# Antibody swaps against ferredoxin

A cysteine, one of an adjacent pair in a loop, is the most distinctive residue of this site on ferredoxin, an iron-sulfur electron carrier. The binder is an antibody Fv. All structures and binding effects here are inferred by computation, and none is observed experimentally.

Target: MEQNFNVTIRLNGKTQTFSCSSDQTIISGAESAGIELPSSCCAGLCTTCAARLSEGKIDQPDAMGIKPELQDEGYVLLCVAYPRSDLSIEAGQEDALYEAQFGQYQK

Starting Fv: VH: QVQLQQSGPEVVKPGASVKMSCKASGYTFTSFWMHWVRQKPGQGLDWIGYINPRRGTADYDEKFKGKATLTSDTSTSTAYMELSSLRSEDTAVYYCARAGSFYDDDFGLVYWGQGTLVTVSS VL: DIVMTQSPDSLAVSLGERVTMNCKSSQSVATFSGKYYKLAWYQQKPGQSPKLLIYWASIRASGVPDRFSGSGSGTDFTLTISSVQAEDVAVYYCQQFHSGITFGGGTKLEIK

A model of the two together, with the target as the first chain:
Amino acid sequence: MEQNFNVTIRLNGKTQTFSCSSDQTIISGAESAGIELPSSCCAGLCTTCAARLSEGKIDQPDAMGIKPELQDEGYVLLCVAYPRSDLSIEAGQEDALYEAQFGQYQK
Amino acid sequence: QVQLQQSGPEVVKPGASVKMSCKASGYTFTSFWMHWVRQKPGQGLDWIGYINPRRGTADYDEKFKGKATLTSDTSTSTAYMELSSLRSEDTAVYYCARAGSFYDDDFGLVYWGQGTLVTVSS
Amino acid sequence: DIVMTQSPDSLAVSLGERVTMNCKSSQSVATFSGKYYKLAWYQQKPGQSPKLLIYWASIRASGVPDRFSGSGSGTDFTLTISSVQAEDVAVYYCQQFHSGITFGGGTKLEIK
């Protein structure tokens, strides 16, 4: 069943809100609203669209670029994530995700 | 243990089609996308595309659109690639490959099938 | 599309020599901040499937010996083998995963 949710996105100090269907990805909803978010591919190996969820619930069964425990901490790949409630999201979190997942392999 | 077992070699005539398989084991098939890569004799690697088995959706590199068709069967954990209108330049080894997960601690195309040789001869 | 160009096409070295090979992308493969690079290296030994060696430009994959290292920034990347061994005879491919997936043309390593 399709529902629409309000998504609040912060990127580079700018806050924007748009409506997103439960049947579309968050990136797709942002594009439909004329909001540009970091995104470059959907091949399952890209983390360009990484974000951090501060409020709400999502479903991202295709988010193979994020460890399950980091998904539990609120990391989201906006290109494969679907809203399941109204959301508050901090976009542009690719480096933060990298540090959380791979920082132990860098000194 | 993740294993990708590909179907055996094929010898076909120009203009024919071939459908090859990649049977996955050792992991949850629907949780990972399956990639396909071509390697012509003595040449490098060409990414063909991927399939998302959970959604049944595929996407392709531009040069393989209309040539390759990717499908899967979740009940048998098997990915398929069909190549159509084969020509001699389609002679190659075709690999399936799966990305690693964070359970595997690697990021990239970690698991590869053994390859399926397709020979197109007149 | 991002084109990956490798050099040299081939090289032959003596056992124990240090080897470098290069990969150049036609455009940036960096994260938005520019800190990290979406580049991988693969090894393909004769008659075998490719094997992942390096990801994120510099992280060694599991089971890869310490003699293999990756480096680079921007559009220019290097794979180094600090002391070549007989089992390192292979073709080496770089691969970007920033926008789609493309492989370089490969560098063939042989032992003199």

Binder residues are marked HC (heavy chain, VH) or LC (light chain, VL), and unmarked residues are the target's. Numbering runs sequentially along each chain. Each trial modifies the best design so far, called the parent.

## Trial 1: HC F32T

HC F32T is predicted to outperform the starting design, which has no reliable docked position. The smaller threonine in CDR-H1 grazes M64. Removing the ring may help the loop settle, though there are no earlier contacts to compare. The swap is kept.

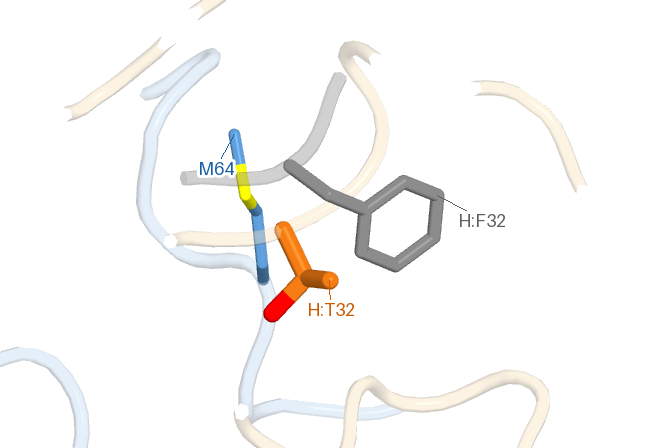
HC F32T beside M64, with the old side chain gray, the new one orange and target residues blue. Each close-up shows one of several predicted models, with close polar atoms joined by dashes; some don't hold up in repeat predictions, and the text doesn't count them.

## Trial 2: LC S33R

The LC S33R variant is a far better predicted binder than the parent. The CDR-L1 serine hydrogen-bonds to D95. Arginine reaches N12 with a hydrogen bond, lies against D95 and makes a backbone hydrogen bond to it. LC F32 and LC K35 also gain backbone bonds to D95, so the whole loop probably seats better on this acidic helix. The swap is kept.

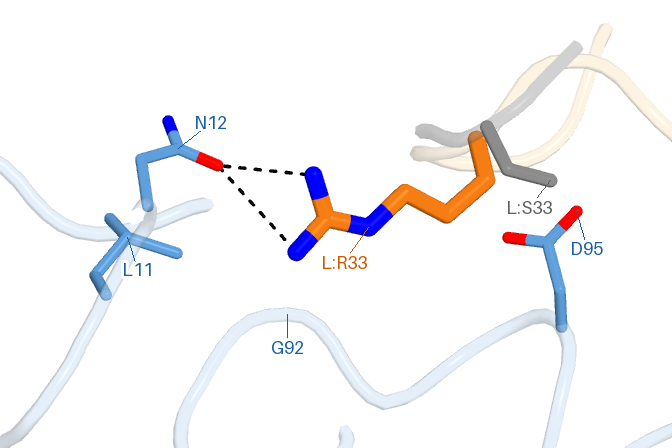
LC S33R with L11, N12, G92 and D95.

## Trial 3: LC G100A

With LC G100A, the modelled interaction is about unchanged. The CDR-L3 glycine skims C42, and alanine only brushes C41 and C42. HC H35 loses its hold on A43 at no evident net cost. The parent stays.

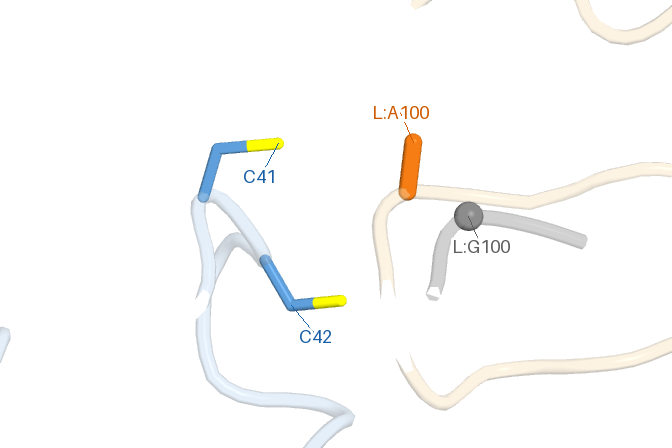
LC G100A beside C41 and C42.

## Trial 4: HC Y50R

HC Y50R is predicted to underperform the parent. The CDR-H2 tyrosine rests on A43, whereas arginine hydrogen-bonds to that residue's backbone and leans on L45. HC W33 loses A43 and G44, and HC H35 loses its bond to A43. This uncharged stretch seems to prefer aromatic cover, and the swap is dropped.

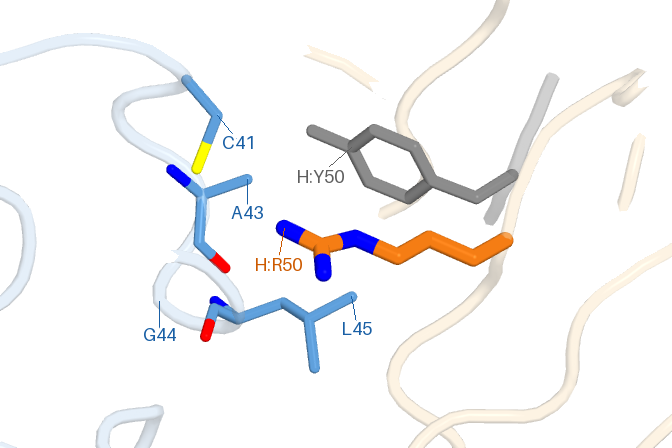
HC Y50R with C41, A43, G44 and L45.

## Trial 5: HC F102I and LC G34T

The variant with HC F102I and LC G34T is a far worse predicted binder. In the parent, the CDR-H3 phenylalanine lies along M64 through K67, and the CDR-L1 glycine just touches D95. The variant has no dependable pose. Threonine could strain a turn that needs glycine, but the swaps cannot be separated, and both are dropped.

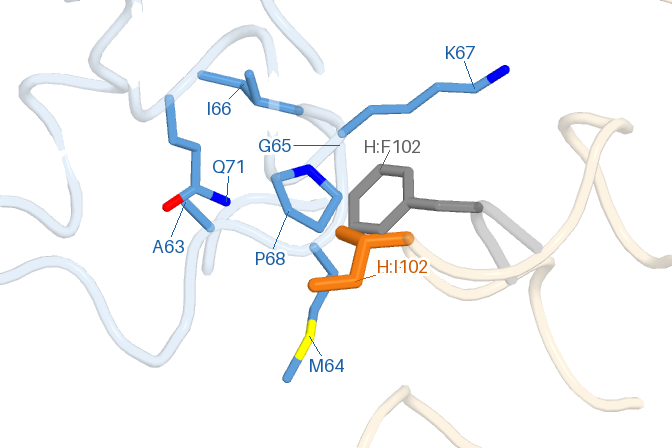
HC F102I with the target stretch from A63 to P68, and Q71.

## Trial 6: HC H35W and LC I59V

With HC H35W and LC I59V, the computed interaction holds roughly steady. Tryptophan trades the histidine's packing and hydrogen bond at A43 for contact with L45. In CDR-L2, valine meets Q106 where isoleucine meets F102 and Y105. Gains and losses may cancel, and the parent stays.

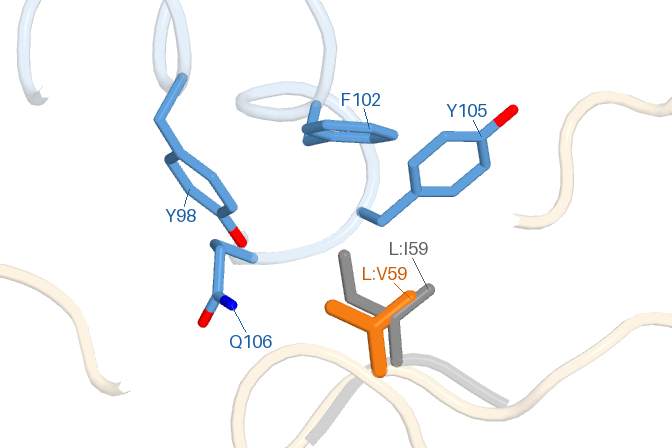
LC I59V with Y98, F102, Y105 and Q106.

## Trial 7: LC Y36R

LC Y36R is predicted to fall far below the parent. The tyrosine packs against D95, Y98 and E99 and hydrogen-bonds to E99. With arginine, the complex cannot be placed reliably. Positive charge apparently cannot replace the ring, even beside acidic residues, and the swap is dropped.

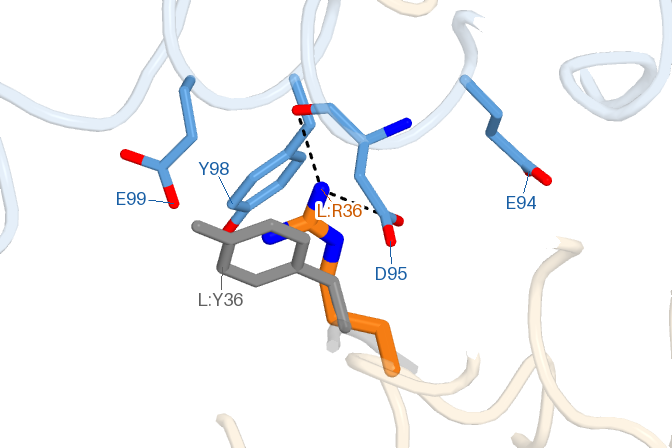
LC Y36R with E94, D95, Y98 and E99.

## Trial 8: LC K38R

The LC K38R variant is expected to bind far worse than the parent. Lysine hydrogen-bonds to T48 and forms a salt bridge with E94. Arginine instead pairs with E73 and bonds to Q106 in a shifted pose, where HC W33 and HC H35 lose contacts. The charge is the same, so the broader tip probably fits the original spot poorly. Lysine stays.

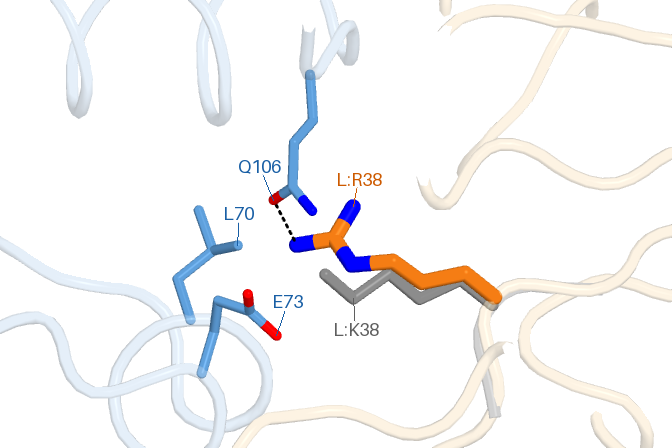
LC K38R with L70, E73 and Q106, the old binder laid onto the new pose.

## Trial 9: LC Y36N

With LC Y36N, the predicted interaction suffers. Asparagine keeps contact with Y98 and hydrogen-bonds to D95, but lacks the tyrosine's packing and bond at E99. LC K35 also loses its salt bridge to E99. The amide seems too short to span this helix face, and the swap is dropped.

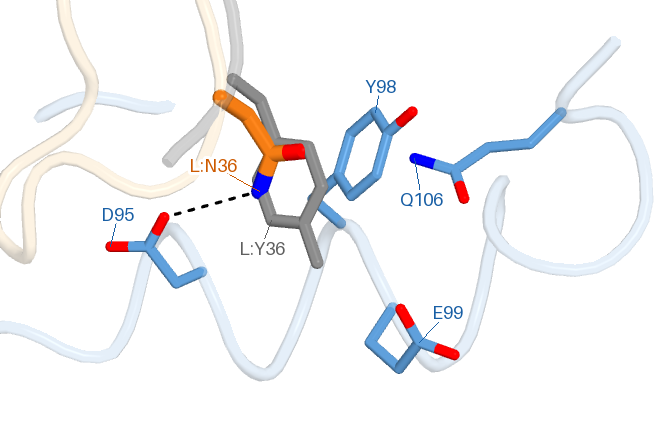
LC Y36N with D95, Y98, E99 and Q106.

## Trial 10: HC Y103D and LC F32Y

Together, HC Y103D and LC F32Y are predicted to outperform the parent. In CDR-H3, aspartate gives up the tyrosine's faint touch on P68 and finds no lasting partner. The new LC tyrosine keeps the phenylalanine's packing on L11, P38 and G92 and its backbone bonds to E94 and D95, and adds a hydrogen bond to N12. That bond is a plausible contributor, though neither swap is tested alone. Both are kept.

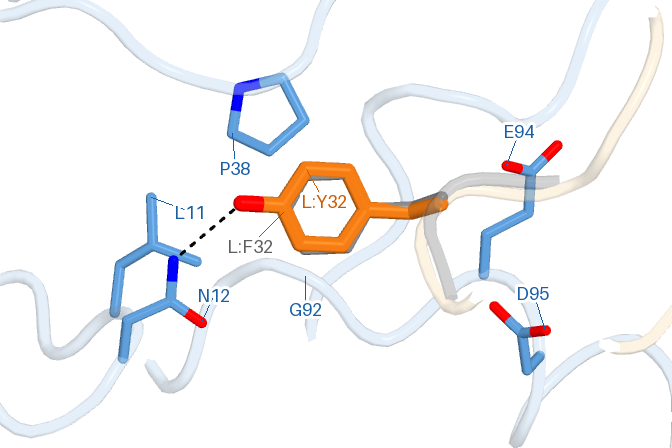
LC F32Y with L11, N12, P38, G92, E94 and D95.

## Trial 11: HC F107Y

The HC F107Y variant is about as good a predicted binder as the parent. Both rings pack on target F102, and tyrosine adds contact with L45 and a hydrogen bond to its backbone. These contacts do not explain the lack of gain. The parent stays.

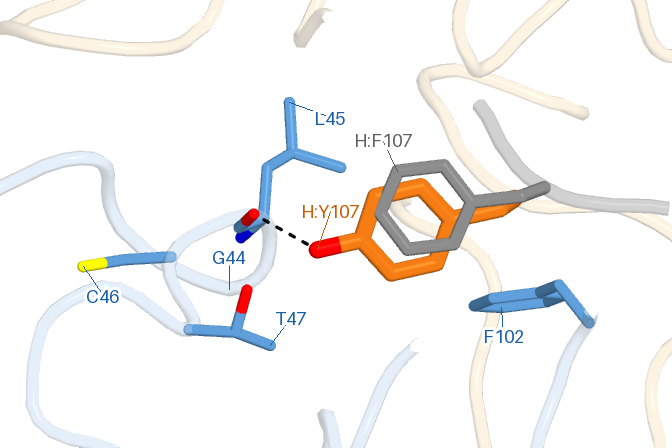
HC F107Y with G44, L45, C46, T47 and target F102.

## Trial 12: HC A99T and HC F102I

With HC A99T and HC F102I, the modelled interaction benefits. Threonine reaches L45, where alanine has no steady contact. The phenylalanine in this parent packs only on P68, while isoleucine nestles among G65, I66, K67, Q101 and target F102. HC R55 also gains a hydrogen bond to Y82.

Closer CDR-H3 packing may explain the gain, but the credit cannot be divided. The outcome of trial 5 may therefore reflect LC G34T or the different parent. Both swaps are kept.

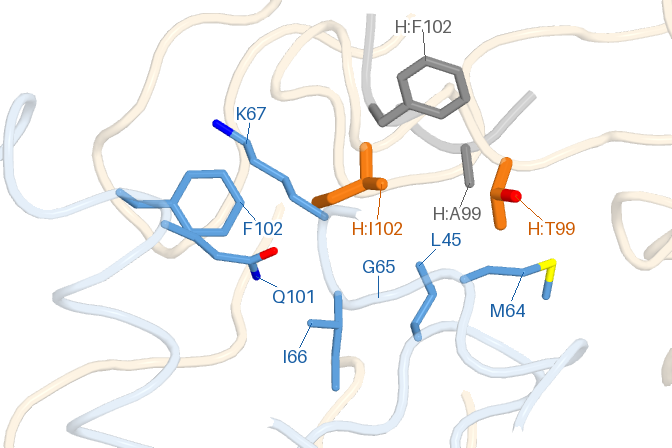
HC A99T and HC F102I with L45, M64 through K67, Q101 and target F102.

## Trial 13: HC S31T and HC D103N

HC S31T with HC D103N is predicted to roughly match the parent. Serine and threonine both merely graze M64. The aspartate now rests on P68 near the like-charged E69, and asparagine removes that repulsion but only skims K67, P68 and E69. The effects may offset each other, and the parent stays.

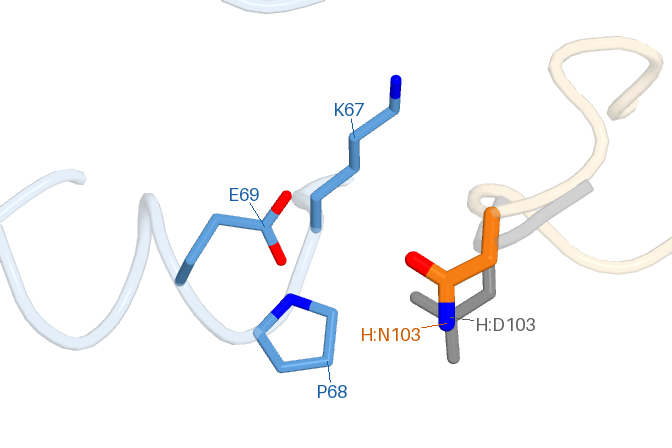
HC D103N with K67, P68 and E69.

## Trial 14: HC G108S

The HC G108S variant is a worse predicted binder. Glycine lightly touches L45, and serine makes no steady contact. HC I102 loses target F102 and HC R55 loses its bond to Y82, suggesting that the added side chain disturbs the fit of CDR-H3. Glycine stays.

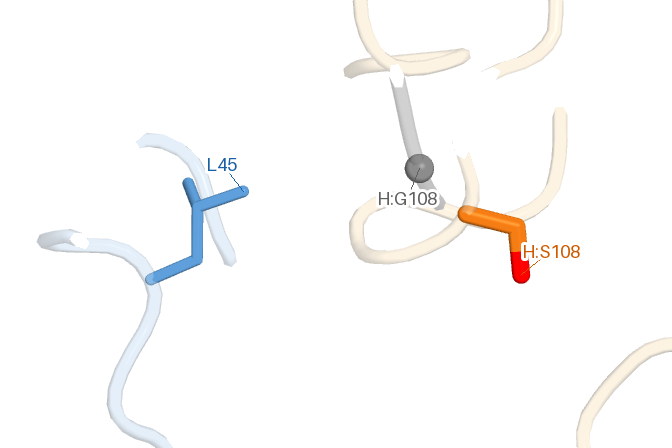
HC G108S near L45.

## Trial 15: HC R54I

With HC R54I, the computed interaction weakens. The CDR-H2 arginine lies against P61 and forms a salt bridge with D62, while isoleucine only brushes D62 and M64. Losing the charge pair is the likely cost, and the swap is dropped.

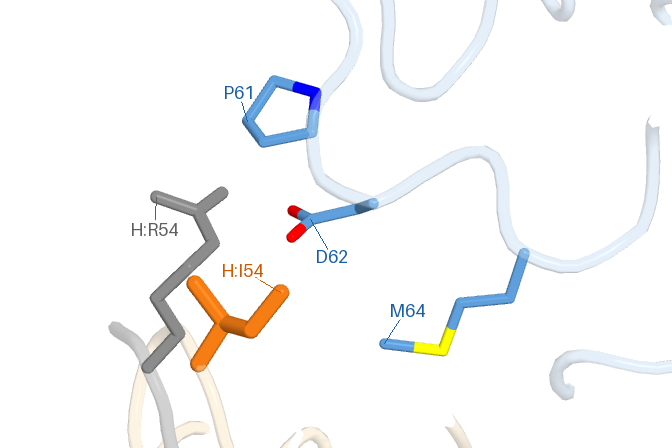
HC R54I with P61, D62 and M64.

## Trial 16: LC Y36N and LC S58N

LC Y36N with LC S58N is predicted to trail the parent. LC N36 bonds to D95 and Q106 and keeps Y98, but again gives up the tyrosine's hold on E99. LC N58 loses the serine's faint contact with Q106, and HC I102 slips from G65, I66 and K67 to P68. The result echoes trial 9, though LC S58N may contribute. Both are dropped.

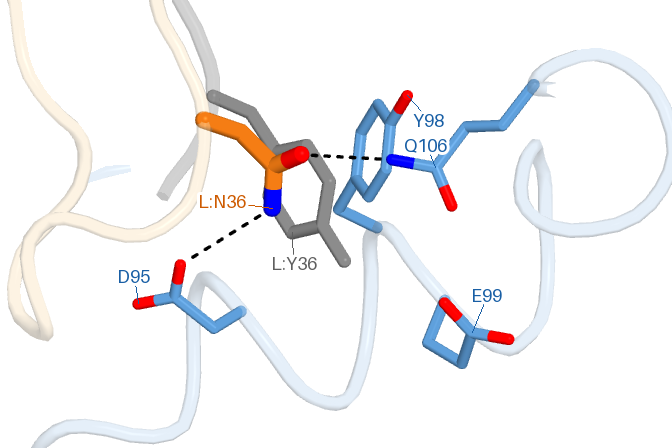
LC Y36N with D95, Y98, E99 and Q106.

## Trial 17: HC I102V and LC Y36V

The variant with HC I102V and LC Y36V is expected to bind less well. HC V102 packs on just K67 and P68, losing the isoleucine's reach to G65, I66, Q101 and target F102. LC V36 retains only Y98 of the tyrosine's partners. Either shortened side chain could be responsible, and both are dropped.

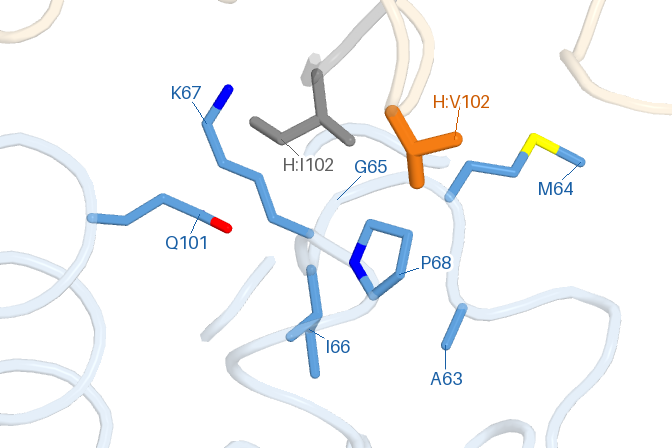
HC I102V with A63 through P68, and Q101.

## The resulting design

The best design comes from trial 12 and carries HC F32T, HC A99T, HC F102I, HC Y103D, LC F32Y and LC S33R. It has a confidently modelled interface and is predicted to bind far better than the start.

Final Fv: VH: QVQLQQSGPEVVKPGASVKMSCKASGYTFTSTWMHWVRQKPGQGLDWIGYINPRRGTADYDEKFKGKATLTSDTSTSTAYMELSSLRSEDTAVYYCARTGSIDDDDFGLVYWGQGTLVTVSS VL: DIVMTQSPDSLAVSLGERVTMNCKSSQSVATYRGKYYKLAWYQQKPGQSPKLLIYWASIRASGVPDRFSGSGSGTDFTLTISSVQAEDVAVYYCQQFHSGITFGGGTKLEIK

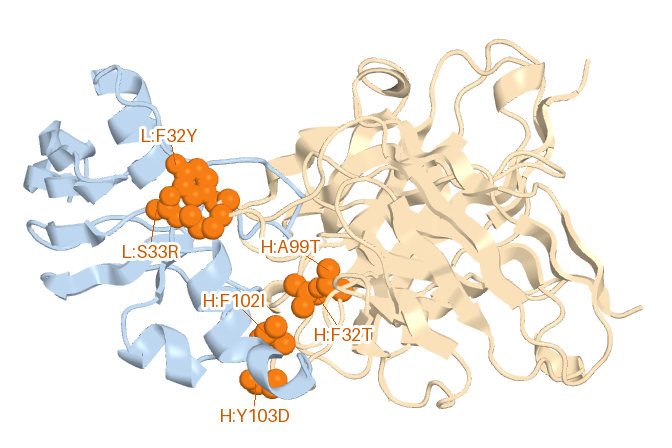
The final complex, with the target pale blue, the binder pale orange and side chains that differ from the start as orange spheres.

## What this target wants

At the acidic helix from E94 to E99, the predictions favor a closely fitted CDR-L1: arginine at LC 33 reaching N12 and D95, tyrosine at LC 36 across Y98 and E99, and lysine at LC 38 between T48 and E94. An aromatic ring at LC 32 covers L11 and P38.

On the heavy chain, they favor small threonine at HC 32, aromatic cover over A43 from HC W33 and HC Y50, and arginine at HC 54 paired with D62. In CDR-H3, they favor HC T99 against L45 together with HC I102 between the loop around I66 and target F102.

The predictions argue against replacing LC Y36, adding a side chain at HC G108, or putting arginine at LC 38 or HC 50. Around the acidic helix, shape appears to matter as much as charge.